Designing a minibinder against Acetobacter persici lysozyme

The target is lysozyme from Acetobacter persici: MVTSVIFNSVEVISDFEGFRSNPYQDVRGIWTVGFGFTEWNGYQVTKTYPKSVSLSDAQQHLQVLADMTAKQIQSMVKIQLNQNQLTALTSFVFNVGQSNFKGSTMLKLLNSGHIQQASAQFLLWDHAGTHVVQGLLCRRRKEQMIFDTPLEN

The starting minibinder is: MTILERMREFIRENPDKLEPLIKEAGIEGVENLTASQFSKLIKLIFKKADEKLFFKFSDFVKQ

This is the structural model for those sequences.
């Protein structure tokens, strides 16, 4: 059997987000913990809540969020996605939010069968508001590469 | 050419960048890469490649 390169969403997202046991503010000023979490145990993350999270609990939480995000993507995307495409989109939507994906040109292109054009859309999501964020462009390039990585039958 | 043969060629073409990652993956020789070693190396390249290597890597995985 030919060896395929398969990317796993929990591994990909955890590498991009990094792990932090204590709350911190992201570039938008949003209180965040773990692997980019803005909610914990049903409550918003704040400067003082949660006091900390363990790596193990954060990994479990990330798996749940990634599975939920993948289900949301599959409910919106009308075409069949291979695992690498789903992983790339899961990482993307985890970062930009379901609402932004739902209204995106990327989703429209996916649902019209314009796969290469949809892939190009990743690179346009390099802004926080009106400002280009260099780390976002790097992340978008990696997400695009994952999306474009074929799976062989 | 198999993907493993293509990986060995990619390594030979980029020795300075890939030798540290091969060492980090615990791979002692690239002649007989296992599927597990190949997967580990791919993940390390994805995580740690600089911009120039990453564009070459992107071409490699798109084959």

Every structure and outcome here is a computed view of the interface, and none is a laboratory measurement.

The first candidate, with binder substitutions Asp16→Ser, Ser36→Glu and Ser58→Asn, is expected to be a weaker binder than the starting design. It cannot be placed reliably on the target. Of the old residues, only Ser58 even grazes the target, at Met145, so the contacts offer little explanation.

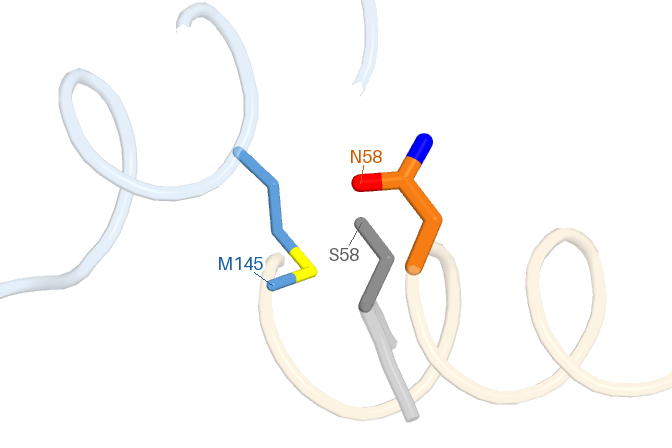
Ser58→Asn beside Met145, with the old side chain gray, the new one orange and target residues blue. These views use one predicted model apiece and draw its polar contacts as dashes; only those that persist from model to model count as bonds in the text.

Phe38→Met, Lys43→Tyr and Phe54→Gln together bring a large predicted loss, again without a dependable pose. Phe38 had rested on the target's Thr3 and Val5, Lys43 had paired with its Glu11, and Phe54 had covered its Lys142 and Met145. Giving up both rings and the charge probably removes too much support.

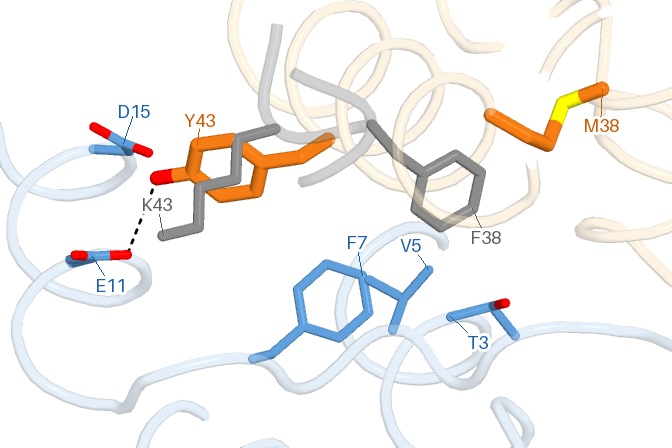
Lys43→Tyr and Phe38→Met with target Thr3, Val5, Phe7, Glu11 and Asp15.

Lys62→Tyr, at the end of the third helix, leaves predicted binding about unchanged. The pose shifts, and a salt bridge to target Asp148 gives way to contact with Met145 and a hydrogen bond to Thr149, apparently an even trade. The starting design stays.

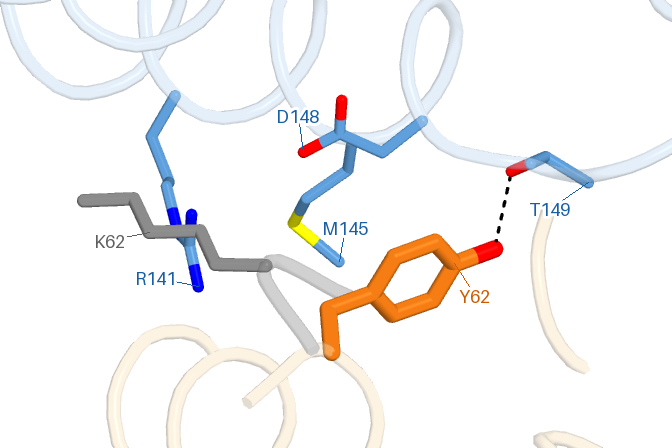
Lys62→Tyr with target Met145, Asp148 and Thr149, the old binder overlaid on the new pose.

Combining Lys62→Tyr with Ile3→Met and Asp50→Pro is expected to help, and this becomes the best design so far. Tyr62 again meets target Met145 and Thr149, while in the shifted pose binder Lys43 gains a hydrogen bond to the target's Ile6 backbone. The other substitutions presumably matter, since tyrosine alone was neutral, yet neither Met3 nor the loop residue Pro50 steadily touches the target.

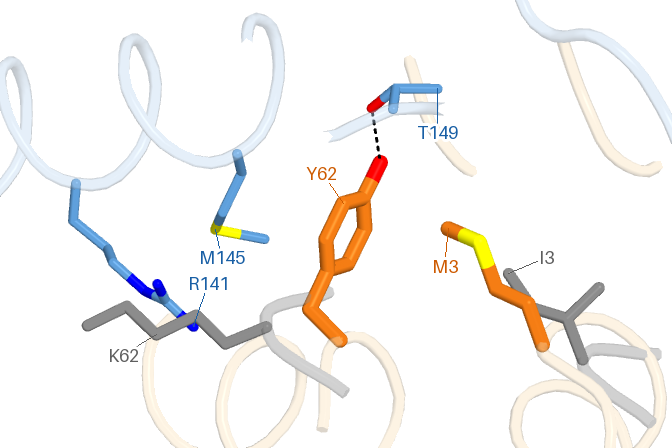
Lys62→Tyr and Ile3→Met with target Arg141, Met145 and Thr149, the old binder overlaid on the new pose.

Lys43→Ile with Lys47→Ile is expected to hurt badly, and leaves the pose uncertain. These second-helix lysines had formed salt bridges with the target's Glu11 and Asp15. Isoleucine cannot complement either acid, which probably explains the result.

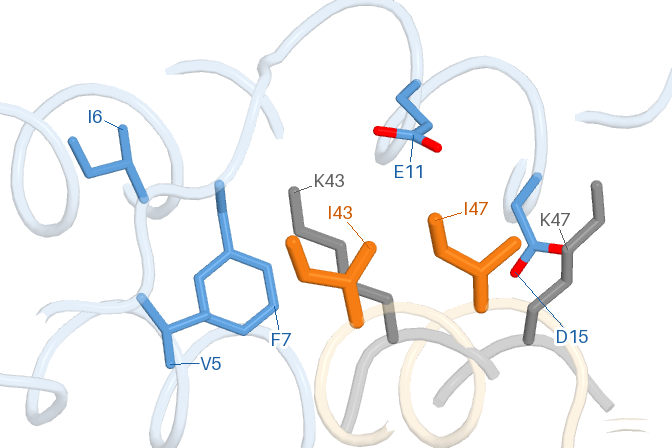
Lys43→Ile and Lys47→Ile with target Val5, Ile6, Phe7, Glu11 and Asp15.

Phe46→Val, also in the second helix, gives a large predicted gain and is carried forward. Valine loses target Phe7 but keeps Lys142, Met145 and Ile146, including the backbone hydrogen bond to Lys142. The binder resettles, bringing its Met3 to target Asp148 and its Lys47 to Glu11. The benefit may come from this repositioning more than from the smaller side chain's own contacts.

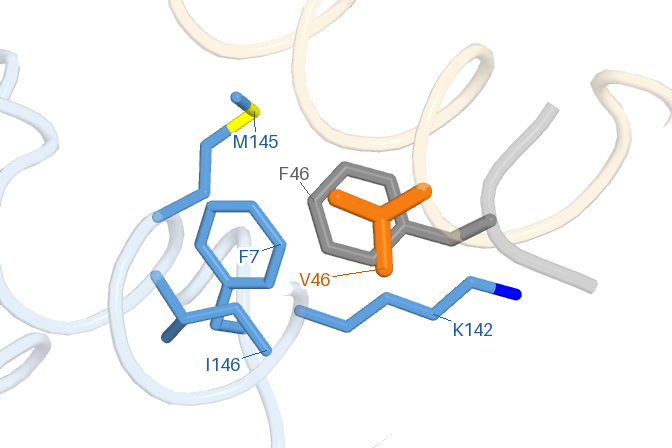
Phe46→Val with target Phe7, Lys142, Met145 and Ile146.

With Thr34→Ser and Phe55→Asp, the next candidate is expected to be a stronger binder, and both are kept. Phe55 had lain against target Cys138, whereas Asp55 forms a salt bridge with Arg141. That pairing is the likelier cause, as loop position 34 makes no lasting contact, though neither substitution is tried alone.

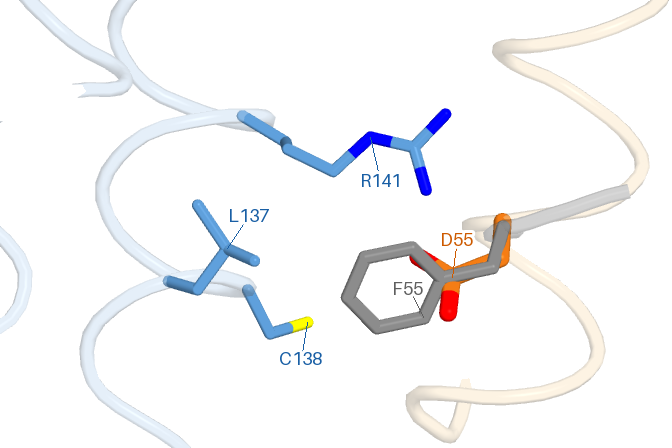
Phe55→Asp with target Leu137, Cys138 and Arg141.

Glu51→Asp, Ser58→Gly and Tyr62→His, all in the third helix, produce a large predicted loss. Asp51 hardly reaches target Cys138, and Gly58 lacks serine's hydrogen bond to Arg141. His62 holds on to target Asp148 but lets go of Gln144 and Met145. Glycine may also loosen the helix.

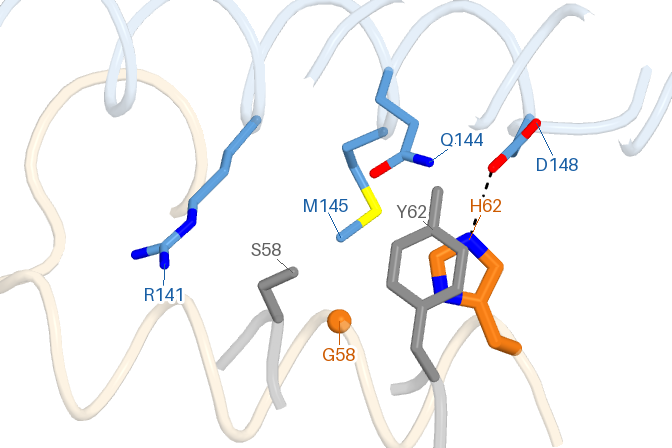
Tyr62→His and Ser58→Gly with target Arg141, Gln144, Met145 and Asp148.

Ile42→Val with Val46→Tyr is expected to weaken binding greatly. Val42 still touches target Val5, and Tyr46 adds Met145 to valine's partners, which by now include Phe7 again. Elsewhere, salt bridges from binder Lys47 to target Glu11 and binder Asp59 to target Arg141 disappear, although Lys43 takes over Glu11. Tyrosine's hydroxyl may suit this largely nonpolar site poorly.

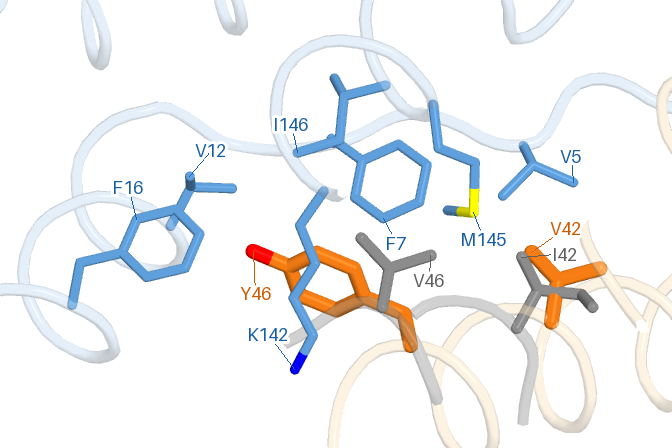
Val46→Tyr and Ile42→Val with target Val5, Phe7, Phe16, Lys142, Met145 and Ile146.

Leu4→Met and Ser39→Phe also yield a large predicted loss. Met4 keeps leucine's contact with target Pro150. Phe39 exchanges a hydrogen bond to the target's Ser4 backbone for contacts with Ile6, Thr149 and Glu152. Its bulk may displace neighboring Phe38, which leaves the target's Thr3 and Val5.

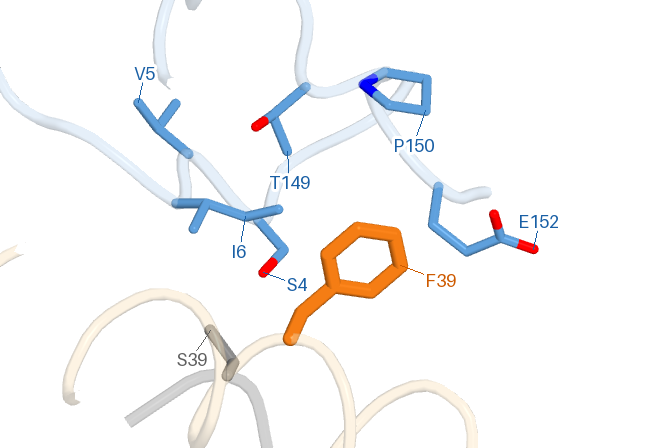
Ser39→Phe with target Ser4, Val5, Ile6, Thr149, Pro150 and Glu152.

Met3→Ala, Ser39→Glu and Lys47→Arg make no appreciable predicted difference and are not kept. Arg47 preserves the salt bridges to target Glu11 and Asp15 and adds contact with Val12, while Glu39 moves the hydrogen bond from the target's Ser4 backbone to Ile6. Ala3 loses target Asp148 and only brushes Pro150, so gains and losses may cancel.

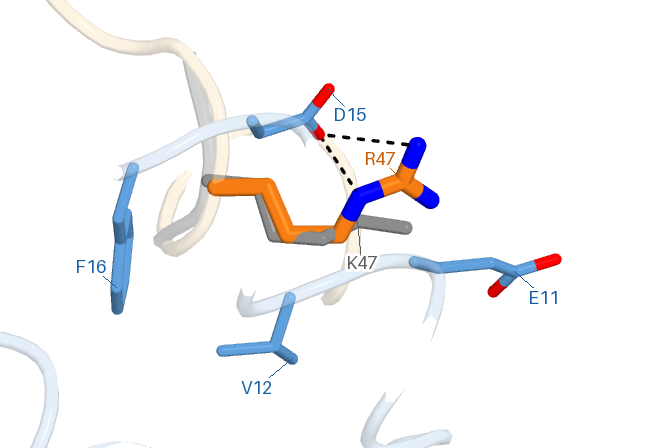
Lys47→Arg with target Glu11, Val12, Asp15 and Phe16.

Pro15→Ala with Val46→Phe is expected to help, giving a new best design so far. The restored ring adds target Met145 to Phe7, Lys142 and Ile146, and binder Met3 also reaches Met145. Ala15, like the proline, has no steady target contact but may favor the first helix. Since removing Phe46 earlier brought a predicted gain, either its value depends on the surrounding design or Ala15 supplies the benefit.

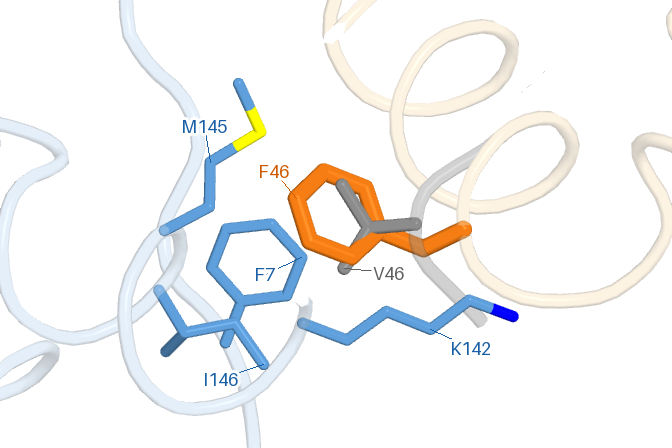
Val46→Phe with target Phe7, Lys142, Met145 and Ile146.

Ile42→Ser with Phe46→Leu is expected to make a much weaker binder, and no convincing pose emerges. Ile42 had covered target Val5, and Phe46 the patch around Phe7 and Ile146. Because position 46 has accepted the smaller valine, suspicion falls on polar Ser42, though leucine is not cleared.

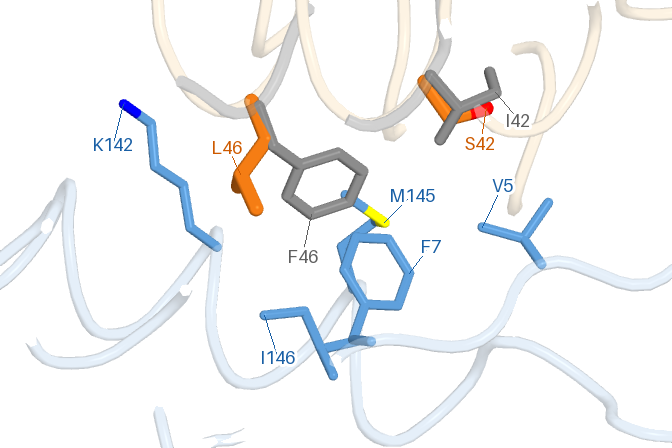
Phe46→Leu and Ile42→Ser with target Val5, Phe7, Lys142, Met145 and Ile146.

For Leu4→Thr with Phe54→Leu, the predicted loss is large. In the first helix, Leu4 had spanned the target's Thr3, Pro150, Glu152 and Asn153, whereas threonine only skims Thr3 and Pro150. Leu54 retains target Lys142 and Met145, so the visible damage is mainly at position 4, although the missing ring may matter too.

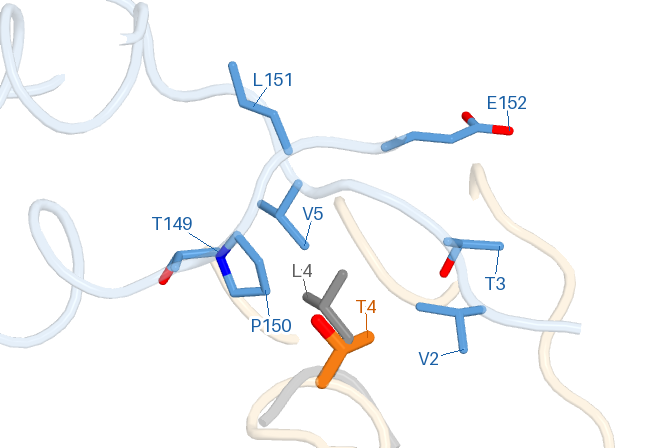
Leu4→Thr with target Val2, Thr3, Val5, Pro150, Leu151 and Glu152.

Lys43→Arg and Phe46→Tyr look conservative but are expected to hurt severely. Arg43 loses both the salt bridge to target Glu11 and the hydrogen bond to the Ile6 backbone, suggesting that charge alone is insufficient here. Tyr46 trades target Met145 for Phe16, and binder Leu4 and Arg8 release target Thr3.

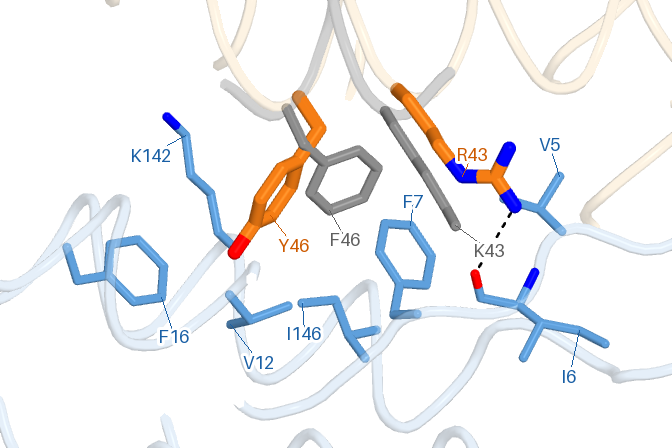
Phe46→Tyr and Lys43→Arg with target Val5, Ile6, Phe7, Phe16, Lys142 and Ile146.

Phe46→Asn, Glu51→Tyr and Asp55→Tyr are expected to give a far weaker binder. Asn46 loses target Met145 and sets a polar amide against Phe7 and Ile146. Tyr51 leaves target Cys138, while Tyr55 lies against Cys138 and Arg141 but cannot replace aspartate's salt bridge. Any of these could contribute.

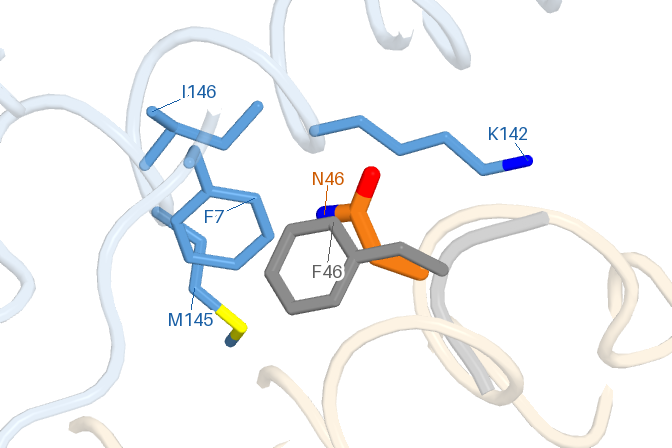
Phe46→Asn with target Phe7, Lys142, Met145 and Ile146.

Glu5→Gln, Phe54→Ser and Val61→Pro cause a steep predicted loss, with no trustworthy placement. Glu5 had only grazed target Asn153, but Phe54 and Val61 both rested on Met145. Serine probably leaves that methionine exposed, and proline may distort the end of the third helix.

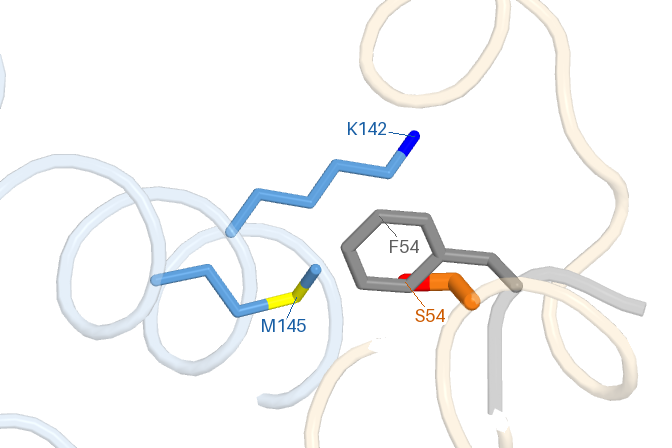
Phe54→Ser with target Lys142 and Met145.

The best design overall is the candidate that introduced Pro15→Ala and restored Phe46, and it is expected to be a much stronger binder than the start. It carries Ile3→Met, Pro15→Ala, Thr34→Ser, Asp50→Pro, Phe55→Asp and Lys62→Tyr: MTMLERMREFIRENADKLEPLIKEAGIEGVENLSASQFSKLIKLIFKKAPEKLFDKFSDFVYQ

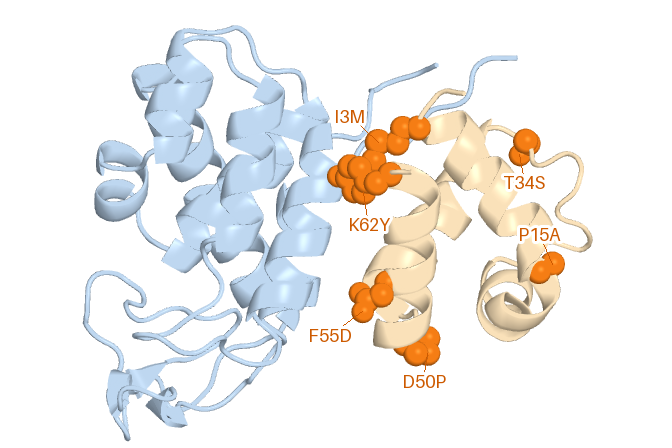
The final complex, with the target pale blue, the binder pale orange and side chains that differ from the start as orange spheres.

The predictions favor a nonpolar core around the target's Met145, supplied by binder Met3, Met7, Phe46, Phe54, Phe57, Val61 and Tyr62, whose hydroxyl can also bond to target Asp148. Position 46, facing target Phe7 and Ile146, fares well with phenylalanine or valine, depending on context. The target's chain ends favor hydrophobic cover too, with binder Leu4 against Thr3 and Pro150, and Phe38 and Ile42 against Val5.

Around that core, the predictions favor complementary charges: binder Lys43 for target Glu11, lysine or possibly arginine at 47 for Asp15, and Asp55 for Arg141. They argue against removing those charges, placing polar side chains at binder positions 4, 42, 46 or 54, crowding position 39 with a ring, or putting glycine or proline in the third helix. These cautions all come from combined substitutions, so each is an inference about a residue that was changed alongside others.